# Variants of a minibinder against sulfurtransferase TusA

The target was sulfurtransferase TusA from Rhodobacterales.

Target sequence: MITKLDTKGLLCPLPVLKARKTLSKLAQGDILHVYATDPAAIVDMPHYCAESGHILLDIEEQSDGVTLYKIEKN

Starting binder sequence: GYAGMSREEKLRLIRREVRRYRSRNWFGQRDAIKDEIHDNMVIGGNPNPTAAQVDAEYESMKKHFSRALIRLRVDQMGLSEADFDRLVRELVQ

All structures were predicted, and every binding outcome was inferred from them rather than measured.

## Asn25→His

The Asn25→His mutant was predicted to bind about as tightly as the starting design, which remained the running best. In the binder's first helix, Asn25 had packed against target Cys12 and hydrogen-bonded to its backbone and to target Asp38. Histidine preserved these interactions, which probably explains the tie, and met target Leu11 while binder Arg24 lost touch with it.

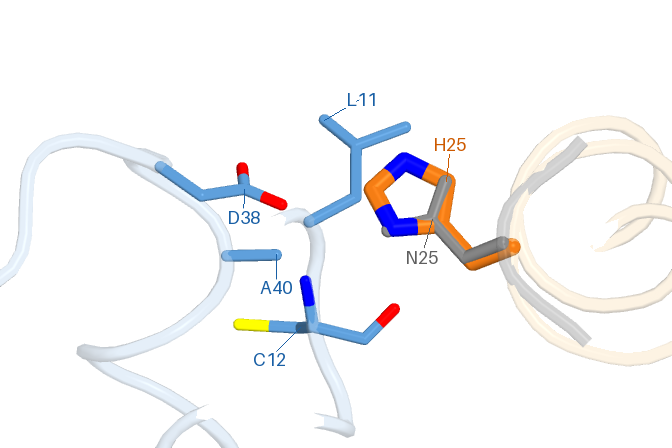
Asn25→His near target Leu11, Cys12 and Asp38, with the old side chain in gray, the new one in orange and target residues in blue. The close-ups each come from a single predicted structure, whose polar contacts are dashed; the discussion ignores those that don't recur across predictions.

## Ile43→Lys

Ile43→Lys left the binder's predicted hold much as it was, and the swap was not kept. Lysine lay against target Lys21, as the first-helix isoleucine had, while binder Ala32 lost contact with target Leu14. The added positive charge carried no evident cost, perhaps because a flexible lysine can point its tip toward solvent.

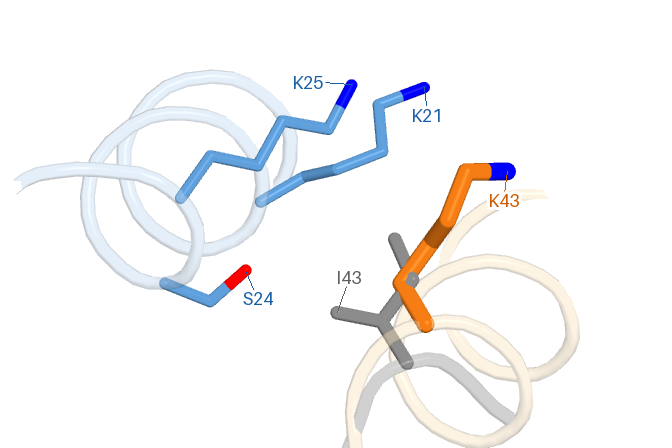
Ile43→Lys beside target Lys21, Ser24 and Lys25.

## Ile43→Tyr

Modelled engagement of the target by the Ile43→Tyr mutant was essentially unchanged, so isoleucine stayed. The larger ring reached target Lys25 as well as Lys21. Binder Glu36, however, lost its packing against target Lys18 and its salt bridge to Lys21, which may have offset any gain.

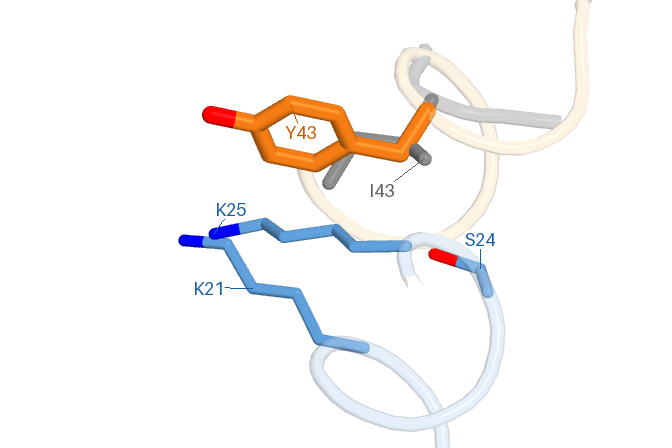
Ile43→Tyr beside target Lys21, Ser24 and Lys25.

## Ile33→Leu

With Ile33→Leu, recognition of the target was expected to continue largely unaltered, and the running best stood. In the first helix, Ile33 had rested on target Pro13 and Leu17, whereas leucine rested on Pro13 and Leu14. Binder Gln29, Ala32 and Glu36 also lost some packing. This nonpolar patch appeared to accept either shape of aliphatic side chain.

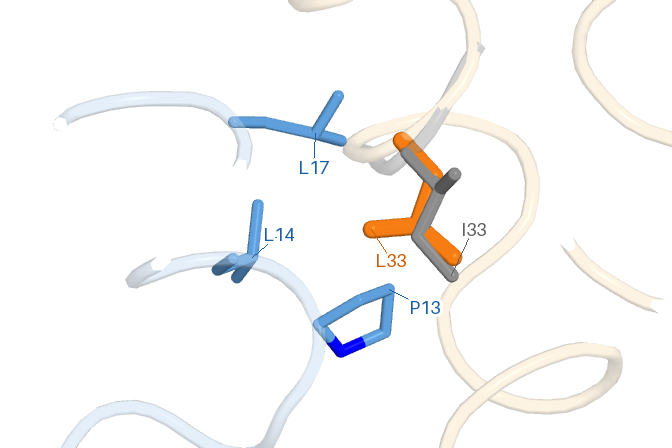
Ile33→Leu with target Pro13, Leu14 and Leu17.

## Ser60→Arg

The Ser60→Arg mutant was predicted to bind more tightly and became the running best. Ser60, in the binder's second helix, had made no stable contact with the target. The much longer arginine formed a salt bridge with target Glu51. That pairing apparently outweighed both the nearby positive charge of target Arg20 and the loss of packing between binder Phe65 and target Pro13.

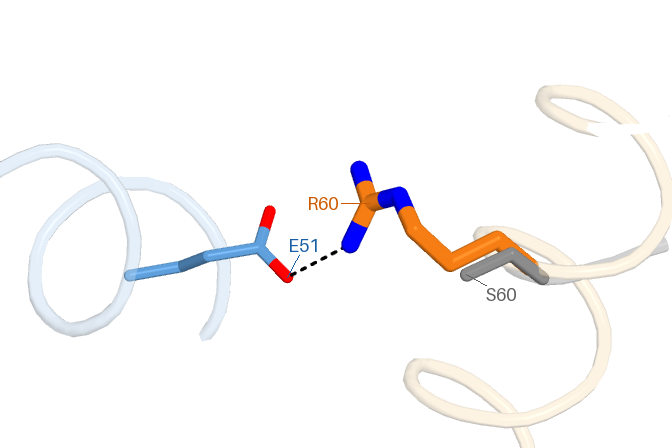
Ser60→Arg with target Glu51.

## His64→Ser

His64→Ser tightened the predicted hold relative to the running best and was carried forward alongside Arg60. The second-helix histidine had only grazed target His47 and Glu51. Serine hydrogen-bonded to both, its backbone also bonded to His47, and neighbouring binder Phe65 gained contact with target Tyr48. The smaller side chain plausibly let the helix settle where these polar groups could pair.

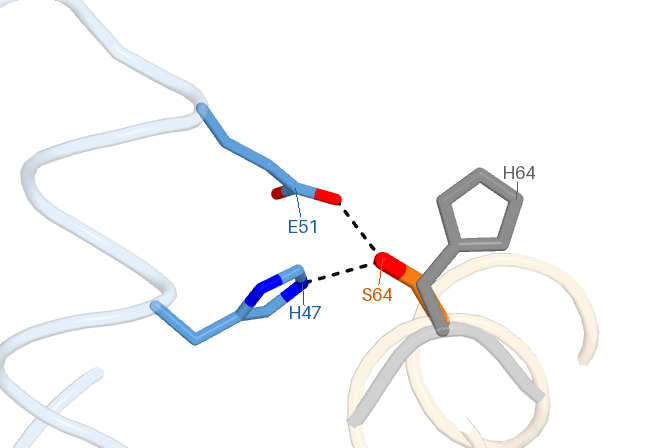
His64→Ser with target His47 and Glu51.

## Trp26→Tyr + Asp35→Ala + Leu72→Ala

Computed engagement by the Trp26→Tyr + Asp35→Ala + Leu72→Ala mutant strengthened, and all three swaps entered the running best. In the first helix, tyrosine lay against target Pro13 as tryptophan had, and position 35 made no lasting target contact before or after. In the second helix, Ala72 packed against target Val43, which leucine had only brushed. A closer fit there may have helped, but no swap was tested alone, so none could be credited.

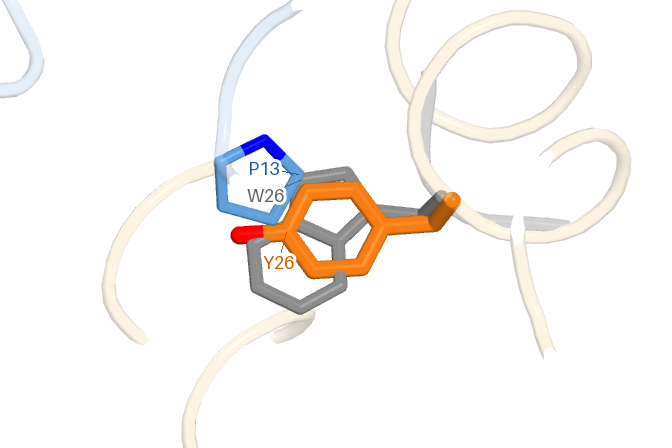
Trp26→Tyr with target Pro13.

## Gln29→Phe + Glu36→Gln + Asn40→Trp

With Gln29→Phe + Glu36→Gln + Asn40→Trp, recognition was predicted to deteriorate sharply, and the swaps were discarded. The mutant could not be placed reliably on the target, so its contacts were unknown.

In the running best, all three first-helix residues combined packing with polar interactions. Gln29 hydrogen-bonded to the backbone of target Leu11 and Cys12, Glu36 formed salt bridges with target Lys18 and Lys21, and Asn40 bonded to the backbone of target Leu17 and Lys21. Replacing the amides with bulky rings while removing the charge probably disrupted this face, although the individual effects could not be separated.

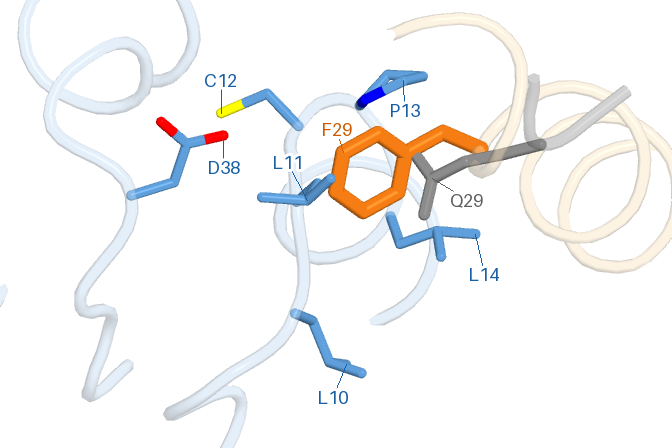
Gln29→Phe, with the mutant laid onto the earlier design's pose, near target Leu11, Cys12, Pro13 and Leu14.

## Glu36→Ser + Phe65→Leu + Ala72→Ile

The Glu36→Ser + Phe65→Leu + Ala72→Ile mutant was predicted to bind more loosely than the running best and was dropped. Ser36 still touched target Leu17 but lacked the salt bridges to Lys18 and Lys21. Binder Phe65 had spanned target Val16, Asp44, His47 and Tyr48, whereas leucine reached only Asp44 and His47. Binder Ile72 met target Val43, as alanine had.

Elsewhere, binder Tyr21 lost its hydrogen bond to target Asp44, and binder Ile37 its contact with target Leu17. Reduced packing at position 65 and lost charge pairing at position 36 were both plausible contributors.

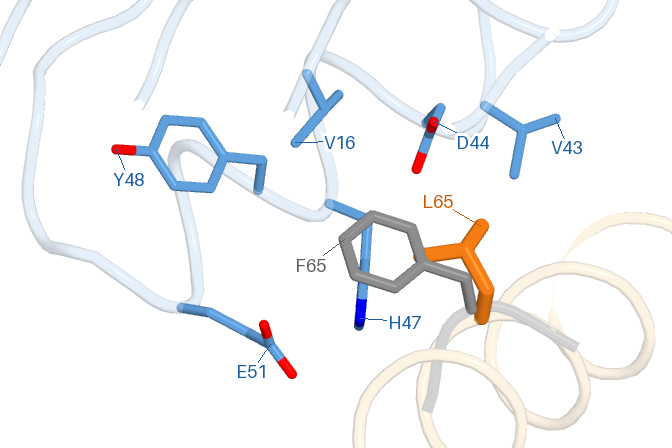
Phe65→Leu among target Val16, Asp44, His47 and Tyr48.

## Gln29→Met + Ser64→His + Phe65→Lys

Gln29→Met + Ser64→His + Phe65→Lys left the modelled hold far looser, and the running best was retained. Methionine kept glutamine's packing against target Leu11 and Leu14 but could not reproduce its hydrogen bonds to the loop backbone. Histidine at position 64 only skimmed target His47, reversing a swap that had helped in isolation.

Binder Lys65 formed a salt bridge with target Asp44 and hydrogen bonds to that residue's backbone and to His47, but it did not cover target Val16 or Tyr48. Binder Tyr21 and Ile33 also lost their respective hydrogen bond to target Asp44 and contact with target Leu17. The new polar interactions apparently could not make up for the combined losses.

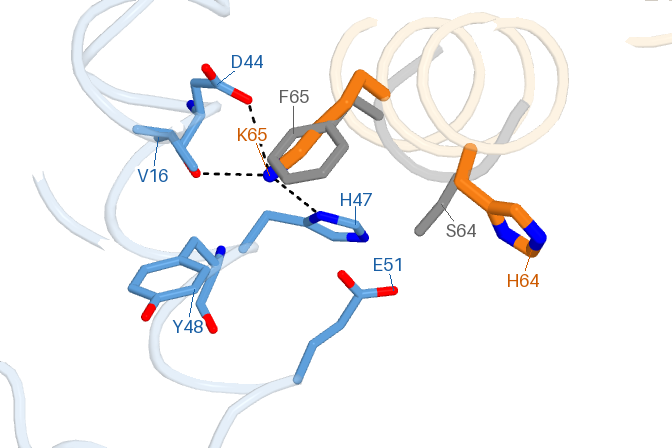
Phe65→Lys and Ser64→His with target Val16, Asp44, His47, Tyr48 and Glu51.

## Asn40→Ser

Predicted engagement by the Asn40→Ser mutant persisted at about the same level, and asparagine was kept. The shorter serine gave up the hydrogen bonds to the backbone of target Leu17 and Lys21, making only glancing contact with them and with Arg20. Binder Ala32 and Ile37 lost packing too. The bonds made by Asn40 therefore seemed dispensable in this setting.

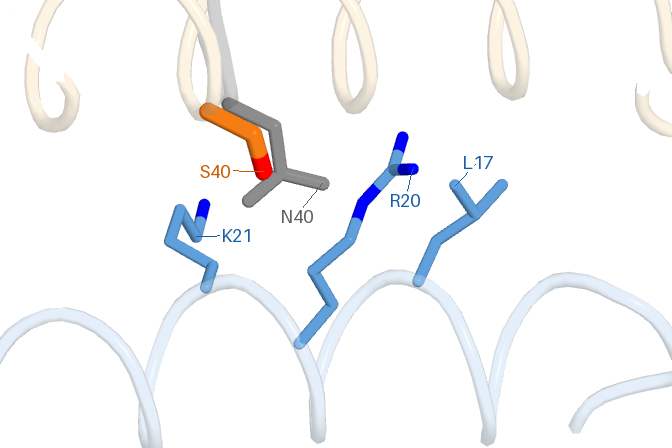
Asn40→Ser with target Leu17, Arg20 and Lys21.

## Ile43→Asp

With Ile43→Asp, recognition was expected to stay about the same, and the swap was not adopted. Aspartate exchanged packing against target Lys21 for a salt bridge with it, while binder Ala32 lost contact with target Leu14. Aliphatic, aromatic, basic and acidic side chains had all fared alike at position 43, suggesting that it contributed little specificity.

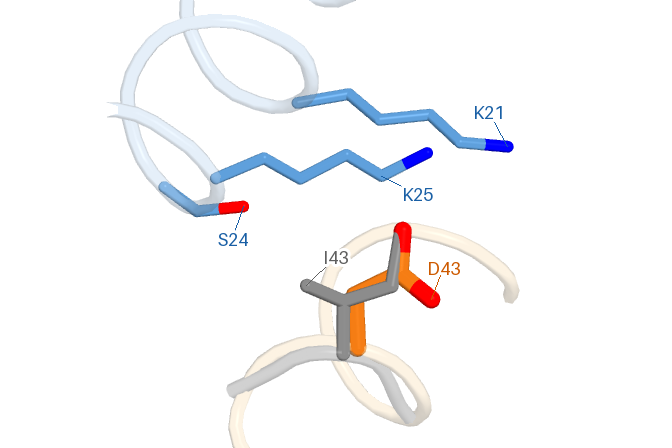
Ile43→Asp beside target Lys21, Ser24 and Lys25.

## Asn40→Leu + Ile43→Leu + Ala51→Glu

The Asn40→Leu + Ile43→Leu + Ala51→Glu mutant was predicted to bind much like the running best and did not replace it. Leu40 retained packing against target Arg20 and Lys21 without asparagine's hydrogen bonds, and Leu43 touched target Lys25 as well as Lys21. Binder position 51, in the second helix, had no stable target contact in either form. Binder Glu36 and Ile37 lost some packing. The tie again suggested that position 40 did not need to hydrogen-bond.

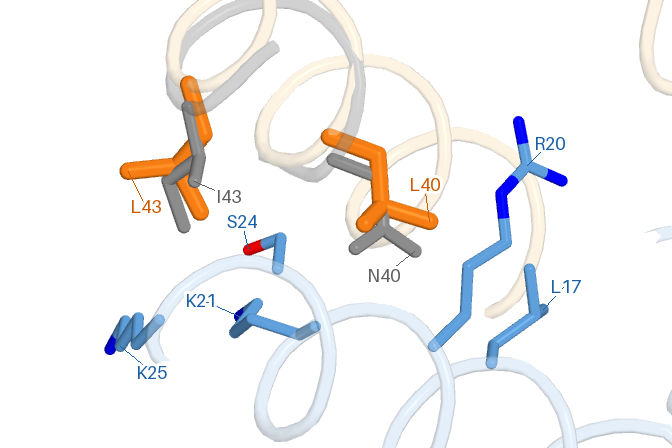
Asn40→Leu and Ile43→Leu with target Leu17, Arg20, Lys21 and Lys25.

## Glu36→Asp + Phe65→Asp + Ala68→Leu

Glu36→Asp + Phe65→Asp + Ala68→Leu loosened the computed hold greatly, and none of the swaps was kept. Asp36 preserved the salt bridges to target Lys18 and Lys21, though not the packing against Lys18. In the second helix, Leu68 lay against target His47 as alanine had.

Binder Asp65, by contrast, lost all the ring's packing and placed a negative charge near target Asp44. The hydrogen bond from binder Tyr21 to that aspartate disappeared, as did packing by binder Asn25 and Ile37. Position 65 was the likeliest source of the decline, although no mutant isolated it.

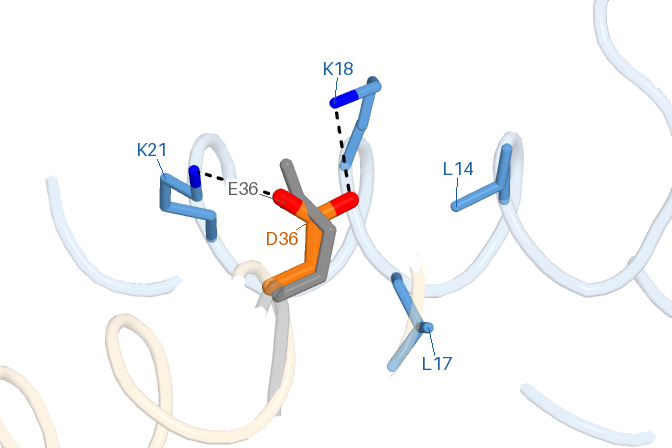
Glu36→Asp with target Leu17, Lys18 and Lys21.

## Ile33→Pro + Glu36→Arg + Glu57→Asp

Modelled engagement by the Ile33→Pro + Glu36→Arg + Glu57→Asp mutant waned steeply, leaving the running best in place. Pro33 touched target Pro13 and Leu14 but no longer Leu17, and proline tends to distort a helix. Arg36 put a positive charge beside target Lys18 and Lys21, where glutamate had formed salt bridges. In the second helix, the shorter Asp57 scarcely reached target Arg20, the salt-bridge partner of Glu57.

Contacts also shifted farther along the first helix. Binder Arg24 gained bonds to target Cys12 and Asp38, and binder Tyr26 met target Leu11, while binder Asn25 parted from Cys12 and Tyr21 lost its bond to target Asp44. Helix strain, repulsion and the shortened reach could each have contributed.

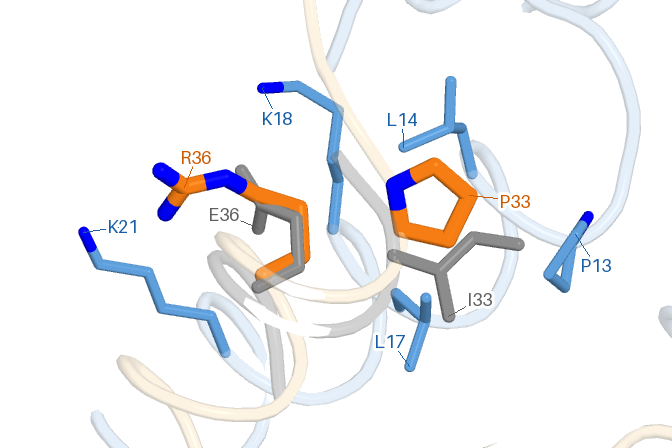
Glu36→Arg and Ile33→Pro with target Pro13, Leu14, Leu17, Lys18 and Lys21.

## Glu36→Tyr

With Glu36→Tyr, recognition was predicted to continue much as before, so glutamate stayed. Tyrosine gave up the salt bridges but packed along target Leu14, Leu17 and Lys18 and hydrogen-bonded to Lys18, while binder Ala32 and Ile37 lost their contacts with those leucines. A negative charge thus appeared unnecessary here when other interactions took its place.

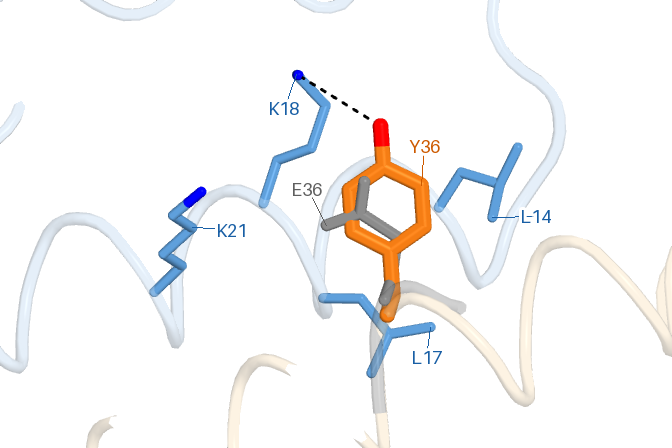
Glu36→Tyr with target Leu14, Leu17, Lys18 and Lys21.

## The overall best design

The best design carried Trp26→Tyr + Asp35→Ala + Ser60→Arg + His64→Ser + Leu72→Ala. It was predicted to bind far better than the starting design, and its interface was modelled with confidence.

Final binder sequence: GYAGMSREEKLRLIRREVRRYRSRNYFGQRDAIKAEIHDNMVIGGNPNPTAAQVDAEYERMKKSFSRALIRARVDQMGLSEADFDRLVRELVQ

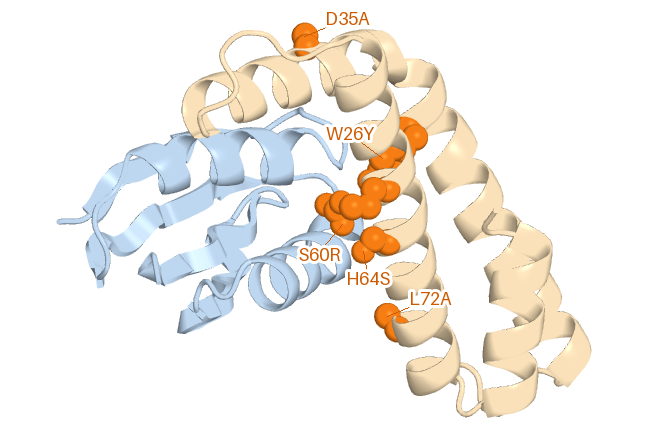
The whole final complex, with the target in pale blue, the binder in pale orange and side chains that differ from the start as orange spheres.

## What the predictions favored

The clearest preferences lay in the binder's second helix, where single swaps improved predicted binding. The predictions favored a long, positive arginine at position 60 to pair with target Glu51, and a small, hydrogen-bonding serine at position 64 facing target His47 and Glu51. They also appeared to favor an aromatic ring at position 65, across target Val16, Asp44, His47 and Tyr48. Every mutant lacking Phe65 fared worse, though each carried other swaps. Tyr26, Ala35 and Ala72 were supported only as a group.

In the first helix, the favored pattern was a glutamine at position 29 bonding to the target's loop backbone and an aliphatic residue at position 33 against target Pro13. Asparagine or histidine served at position 25, and glutamate or tyrosine at position 36 beside target Lys18. Position 40 accepted serine or leucine in place of asparagine, and position 43 accepted everything tried. The hydrogen bond from binder Tyr21 to target Asp44 was absent from every poorer mutant that could be placed, whether as cause or symptom.

On the evidence of combined swaps, the predictions argued against a smaller or charged residue at position 65, bulky rings at positions 29 and 40 together, proline at position 33, a positive charge at position 36 and an acid too short to pair with target Arg20 at position 57.